# A nanobody on the helical face of a DUF1801 protein

The surface this nanobody covers is made mostly of helices, joined by a short loop, and it mixes charged side chains with hydrophobic ones. It belongs to a DUF1801 domain-containing protein from Bacteroidota. Every structure and every verdict on binding here comes from computation, with nothing measured in a laboratory.

Target sequence: MRNDTLFSTVEAYWAAQPSQTLPRLLELRAFILEVAPQAEERINYNIPAYALVPGGKRDQQILIAGYARHVGFYPSPAVISHFAQELAGYEQGKGSVQFSIQDALPRDLILRMVRYRMERLEKEGK

Starting nanobody: QVQLVETGGGLVQPGGSLRLSCTASGFTFSKYFMTWYRQAPGKQRELVAVIFRSESLTNYTDSVRGRFTISRDNTKNMVYLQMNSLKPEDTAVYYCNVNNGRSWGQGTQVTVSS

Modelled complex:
């Protein structure tokens, strides 16, 4: 049975990450903020969340998480589906993709995924 | 406009100590976390230590944990790296960074050699 730590701030989350994982996770964060510098950074579902519109809830957020040997990127099911061919070499779920900490993050691909998510939200926001 | 200037590097024998300093300007220092990275010849830049706005919250790469201590002085806009029990594998150019951003200084060389 695991006793999970609840995080109230992203800084507490960062401080608790495995040291081998933290650099990749902070790099992933930096890519998100490069495209979306106005994103509101908070904890949601006990992991870092980036609200792409003011006050944005889960359906307007990108989330990231650190694990022992990879980082998780949660840009939404629509984003994963749109980039499916370019993501074929990565482990993925319906709304998620994993990046091994052993490899460089695919910077250009991640930037395009975040930009695509923002473009969709702008169209949906009338 | 972000400016980062690293100092305090030098040549030291194994087991020795150095204290690196980073002077930061062009941003509100106390609002951001600060990191030290290092880069050995032919290798990628790697995280060494991070200190958050809550100064008691830190993280270190495993190879330096217990030997290096990161600290900050928000009144002087400075971040420090106290390096004790230095080993040859600590030889690298050391860089500080703000908020894991894209601005880098010139770095300061640390060489650990007998």

Residues are numbered sequentially along each chain, not by an antibody scheme. Each step changes the best design so far and is compared with it.

## CDR2 and CDR3 across the helices

Step 1. The binder's Phe52 lies against the target's Glu11, Trp14 and Ala15, while its neighbour Arg53 holds Glu11 by a salt bridge and a backbone hydrogen bond. What happens with Phe52Leu + Arg53Leu?

Prediction: The variant ranks far worse, and no reliable binding pose emerges. Leucine supplies neither an aromatic face nor a charge, so either loss could be responsible.

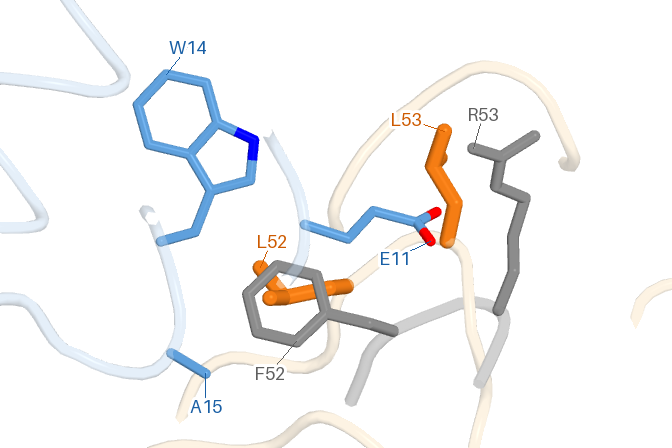
Phe52Leu + Arg53Leu beside the target's Glu11, Trp14 and Ala15, with old side chains gray, new ones orange and target residues blue. Here and below, any dashes link polar atoms that lie close in one sampled model; the text follows the consensus of the predictions, so the two can differ.

Step 2. In CDR3, the binder's Arg102 pairs with the target's Glu34 but also sits near the like-charged Arg107. How does Phe52Asn + Arg102His fare, changing this arginine along with the ring beside the target's Trp14?

Prediction: It is predicted to bind much more weakly, with no dependable placement. Small, polar asparagine probably covers the patch poorly, though the histidine may share the blame.

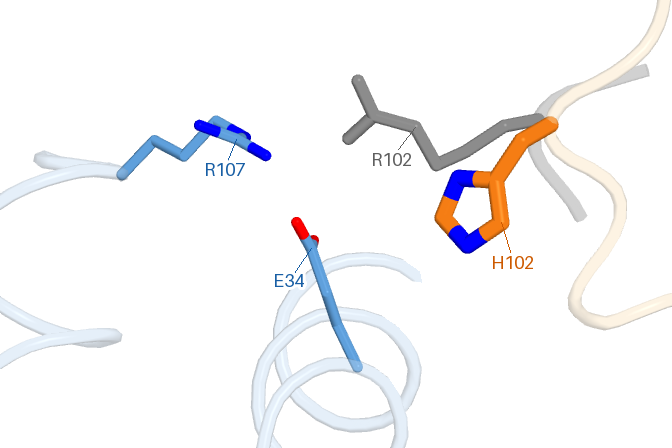
Arg102His near the target's Glu34 and Arg107, with the variant laid onto the earlier pose.

Step 3. The binder's Asn59 hydrogen-bonds to the target backbone at Trp14, Ala15 and Gln17, and touches Leu22. What of Arg53Lys + Asn59Arg, which also keeps a positive charge facing the target's Glu11?

Prediction: Binding is predicted to be far worse, and the pose becomes uncertain. Lysine lacks arginine's broad hydrogen-bonding group, and a long arginine may not fit where a compact amide meets the backbone.

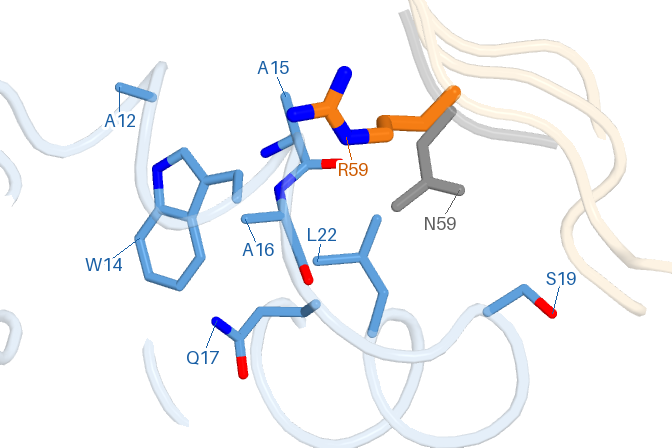
Asn59Arg near the target's Trp14, Ala15, Gln17 and Leu22, with the variant laid onto the earlier pose.

Step 4. The binder's Asn99 hydrogen-bonds to the target's Arg29, and Phe52 still rests on Glu11, Trp14 and Ala15. Where does Phe52Glu + Asn99Pro land?

Prediction: This pair ranks far worse and yields no trustworthy complex. Glutamate may be repelled by the target's Glu11, and proline may distort CDR3.

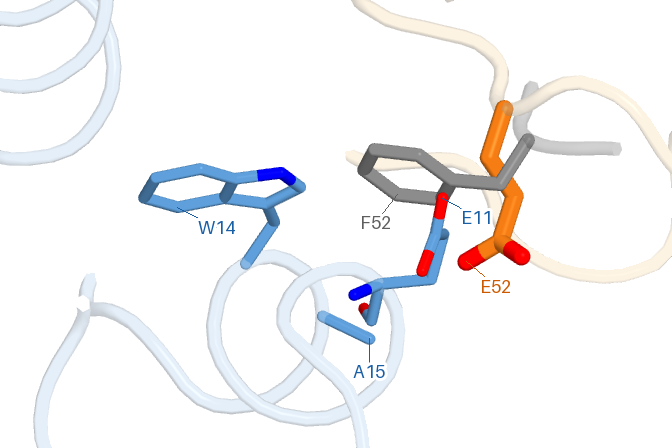
Phe52Glu beside the target's Glu11, Trp14 and Ala15.

## The surface around the target's Leu22, Leu26 and Arg29

Step 5. In CDR1, the binder's Phe33 leans on the target's Arg29. What does Phe33Leu do?

Prediction: It is predicted to bind more weakly. Leu33 hardly reaches Arg29, and the binder's Arg102 loses its salt bridge to the target's Glu34. The framework's Leu47 gains contact with the target's Leu22 and Leu26, but that apparently does not make up for the missing ring. The starting design remains the best so far.

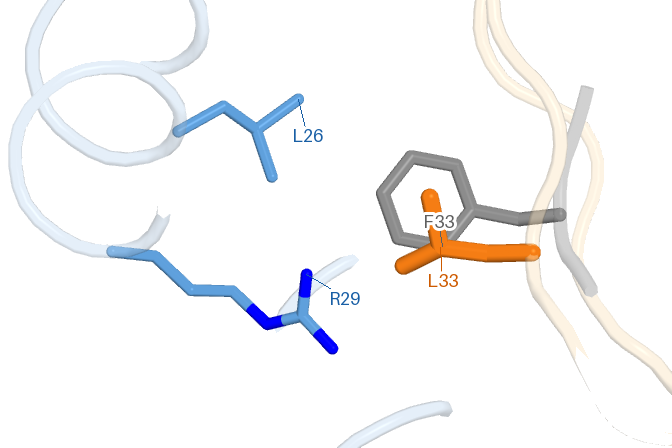
Phe33Leu near the target's Leu26 and Arg29.

Step 6. The binder's Val50 only grazes the target's Leu22, and its Glu55 has no lasting contact. What follows from Val50Met + Glu55Pro?

Prediction: The design is predicted to bind more tightly, and both substitutions are carried forward. Met50 nestles against the target's Leu22 and Leu26, as suits a longer, flexible hydrophobic side chain. Pro55 stays clear of the target but may steady the loop, so the credit cannot be assigned. The binder's Ser54 also gains a hydrogen bond to the target's Glu11, while bonds from its Asp62 and Asn99 to the target's Ser19 and Arg29 disappear.

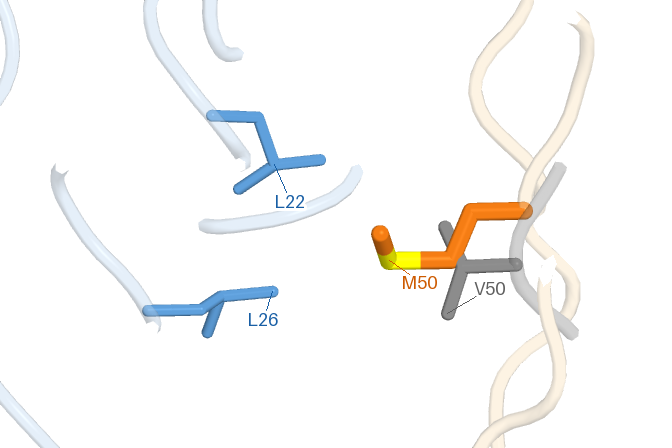
Val50Met beside the target's Leu22 and Leu26.

## The CDR2 loop around the target's Glu11

Step 7. The binder's Ser54 now hydrogen-bonds to the target's Glu11 through both backbone and side chain, and its Leu57 covers Glu11 and Ala15. How does Ser54Ile + Leu57Met compare?

Prediction: It ranks far worse, without a convincing pose. Isoleucine puts a branched hydrocarbon in a polar spot, though methionine could also matter.

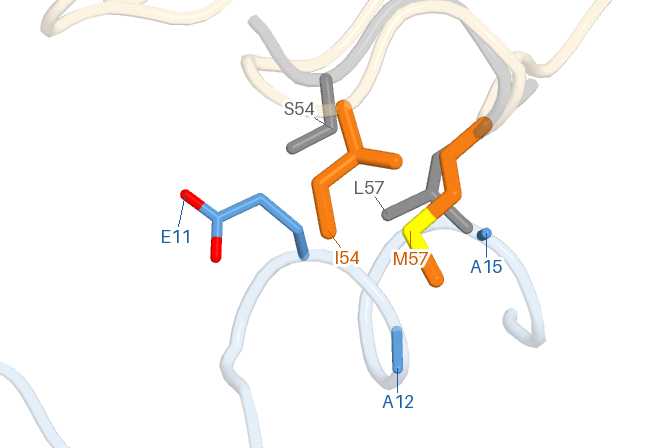
Ser54Ile + Leu57Met near the target's Glu11, Ala12 and Ala15.

Step 8. The binder's Arg53 keeps its salt bridge to the target's Glu11, but now also lies near the positive charge of Arg29. What is the effect of Arg53Asn?

Prediction: Predicted binding is much weaker, and the nanobody finds no settled position. The salt bridge seems to be worth more than any relief from repulsion.

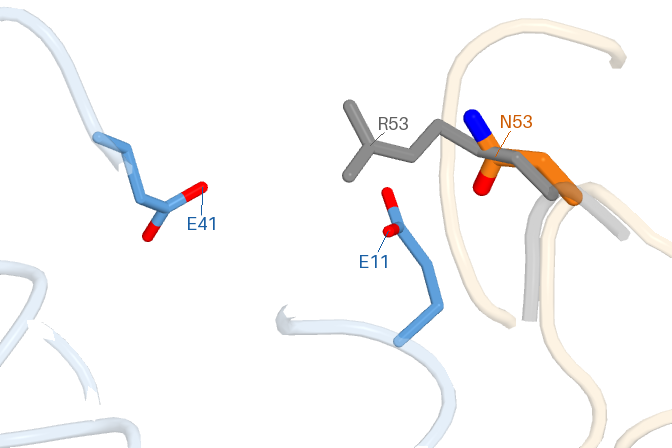
Arg53Asn with the target's Glu11 and Glu41.

Step 9. What if Ser54Gly + Leu57Phe replaces the serine bonded to the target's Glu11 and the leucine resting on Glu11 and Ala15?

Prediction: The variant is predicted to bind far worse, with its placement unresolved. Glycine may loosen the loop, or the ring may crowd the helix.

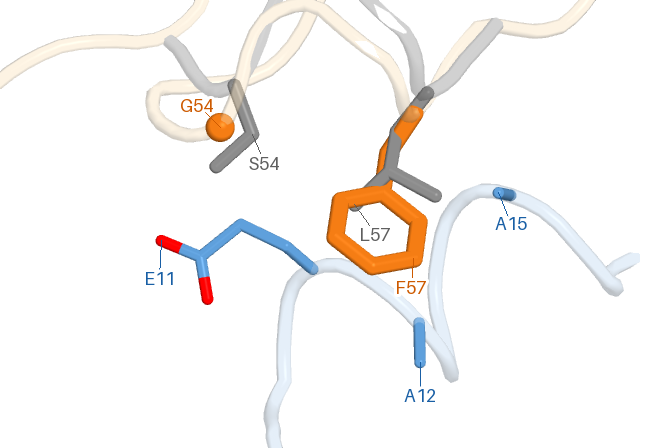
Ser54Gly + Leu57Phe near the target's Glu11, Ala12 and Ala15.

Step 10. The binder's Phe52 and Leu57 both touch the target's Glu11 and Ala15, and Phe52 reaches Trp14 as well. What comes of Phe52Leu + Leu57Arg?

Prediction: It ranks far worse, with no credible pose. Any attraction between the new arginine and Glu11 apparently fails to offset the change in hydrophobic packing.

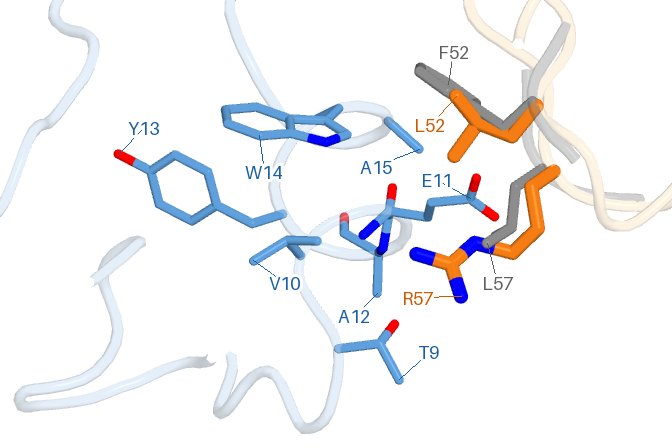
Phe52Leu + Leu57Arg along the target's Thr9 to Ala15, with the variant laid onto the earlier pose.

Step 11. What does Ser54Ile do alone, replacing the hydroxyl that bonds to the target's Glu11?

Prediction: This too is predicted to bind much more weakly, and no firm pose forms. Isoleucine is therefore enough to account for step 7, which tells us little about methionine at 57. Its greasy, branched shape probably suits neither the loop nor the nearby charge.

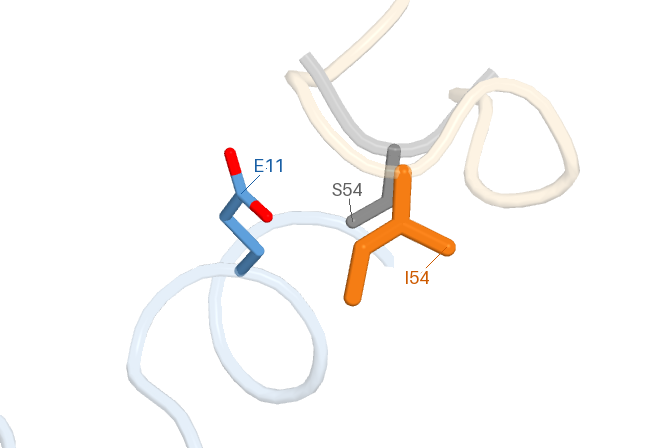
Ser54Ile beside the target's Glu11.

Step 12. The binder's Ser54 still bonds to the target's Glu11, while its Asn99 now scarcely meets Arg29. How will Ser54Asp + Asn99Val turn out?

Prediction: The pair ranks better and becomes the best design so far. Asp54 keeps the backbone hydrogen bond to Glu11, so the serine hydroxyl is not essential. Val99 settles on the target's Leu26, and the binder's Phe33 gains contact with Glu11 and Trp14. An acid beside an acid is surprising, but aspartate often stabilizes turns, and valine's packing may outweigh any repulsion. Neither substitution is tested alone.

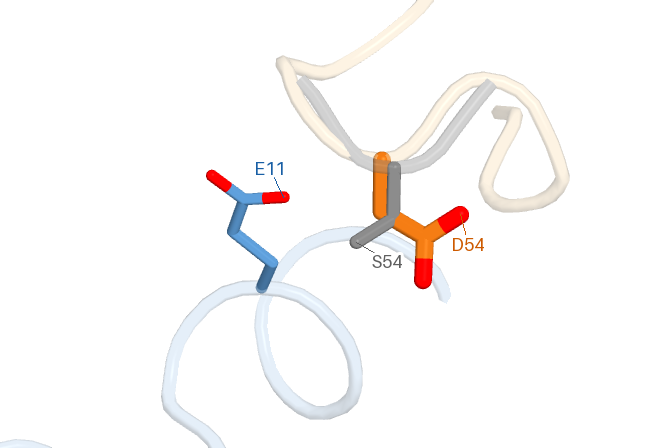
Ser54Asp beside the target's Glu11.

Step 13. With Asp54 next door, the binder's Arg53 still forms its salt bridge to the target's Glu11. What about Arg53Gln?

Prediction: The design ranks far worse, and its pose is no longer well defined. Glutamine is longer than asparagine but just as neutral, which again points to the charged contact.

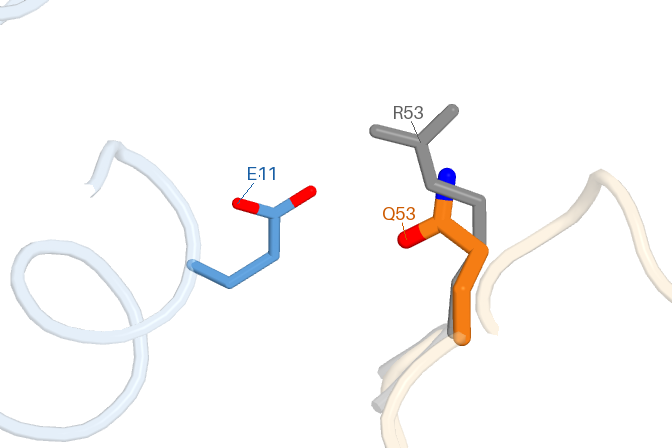
Arg53Gln beside the target's Glu11.

## The rings beside the target's Trp14

Step 14. The binder's Phe52 continues to cover the target's Glu11, Trp14 and Ala15. What does adding a hydroxyl, Phe52Tyr, do?

Prediction: It is predicted to bind far more weakly, with no reliable pose. Being aromatic is not enough here. The site may lack room for the hydroxyl, or bury it without a partner.

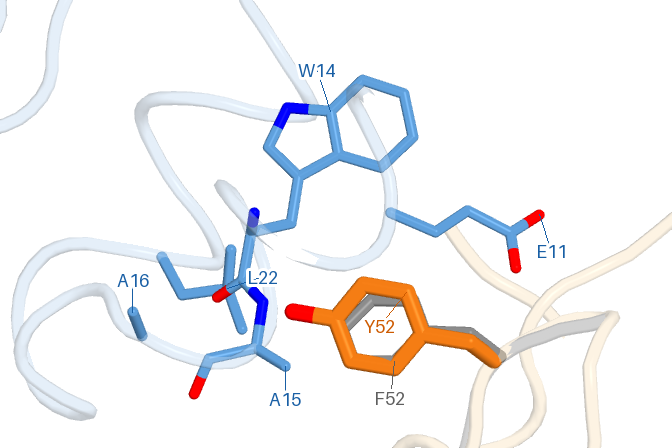
Phe52Tyr near the target's Glu11, Trp14, Ala15 and Leu22, with the variant laid onto the earlier pose.

Step 15. The binder's Phe33 now sits against the target's Glu11, Trp14 and Leu26. What does the same change, Phe33Tyr, do here?

Prediction: This design is predicted to bind better, and Tyr33 is kept. The ring retains its packing and adds a hydrogen bond to Trp14, while the binder's Asn59 regains a bond to that residue's backbone, lost in step 12. Here the hydroxyl has a partner, which likely explains the gain.

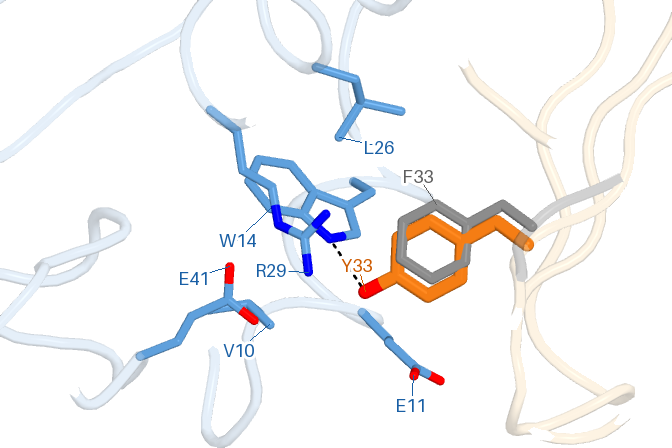
Phe33Tyr among the target's Glu11, Trp14, Leu26 and Arg29.

Step 16. The binder's Tyr33 packs against and bonds to the target's Trp14, and its Leu57 spans Glu11, Ala12 and Ala15. What results from Tyr33Trp + Leu57Gly?

Prediction: The variant ranks far worse and adopts a different pose. Trp33 meets the target's Met118 and Glu122 instead, and Gly57 has no stable contact. An oversized ring, the loss of leucine's packing, or both could dislodge the nanobody.

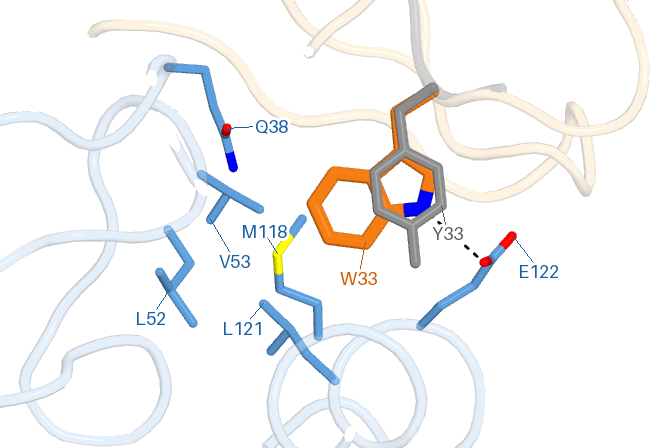
Tyr33Trp near the target's Met118 and Glu122, with the old binder laid onto the new pose.

Step 17. What does Phe52Glu do by itself, in place of the ring on the target's Glu11, Trp14 and Ala15?

Prediction: Predicted binding is far worse, and the complex cannot be placed with confidence. Glutamate probably pays twice, by giving up hydrophobic contact and by bringing negative charge close to Glu11.

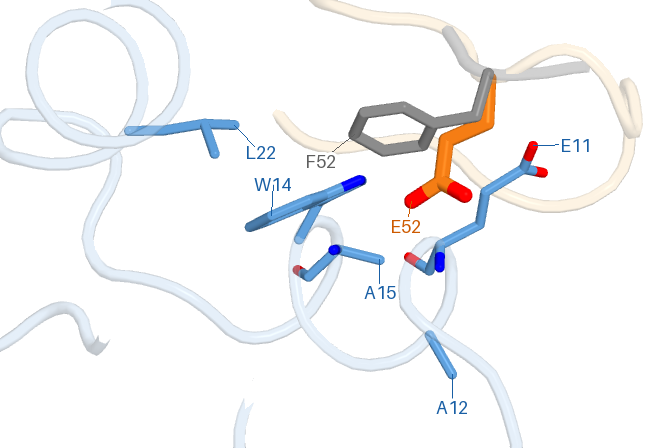
Phe52Glu near the target's Glu11, Trp14 and Ala15, with the variant laid onto the earlier pose.

## The whole interface

The best design overall comes from step 15 and carries Phe33Tyr + Val50Met + Ser54Asp + Glu55Pro + Asn99Val. It ranks far better than the starting nanobody, and its interface is modelled with confidence.

Final nanobody: QVQLVETGGGLVQPGGSLRLSCTASGFTFSKYYMTWYRQAPGKQRELVAMIFRDPSLTNYTDSVRGRFTISRDNTKNMVYLQMNSLKPEDTAVYYCNVVNGRSWGQGTQVTVSS

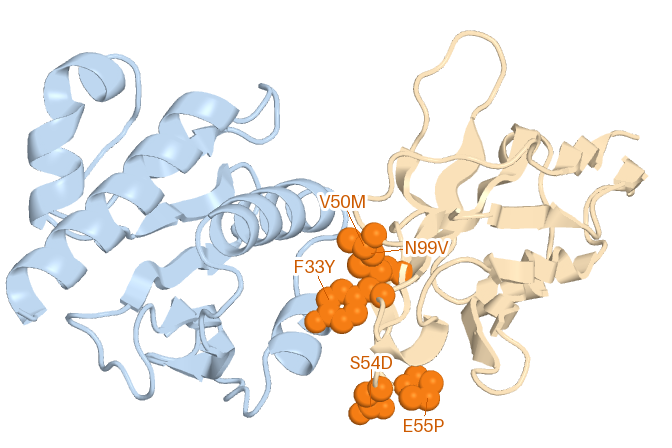
The final complex, with the target pale blue, the binder pale orange and side chains that differ from the start as orange spheres.

The predictions favor a binder that surrounds the target's Glu11 and Trp14. That means phenylalanine at binder position 52, arginine at 53 for the salt bridge, and tyrosine at 33 for packing and a hydrogen bond. Position 54 accepts a small polar residue, serine or aspartate, with its backbone bonded to Glu11.

Over the target's Leu22 and Leu26, the favored designs place hydrophobic side chains, Met50 and Val99, though each arrives with a second substitution. The binder's Leu57 covers the target's Ala12 and Ala15, and its Asn59 bonds to the backbone at the end of that helix. Both look worth keeping, although neither is changed alone.

The predictions argue against tyrosine or glutamate at binder position 52, neutral amides at 53, isoleucine at 54 and leucine at 33. Near the target's Glu11 and Trp14, they reward a close fit in which added polar groups find a partner.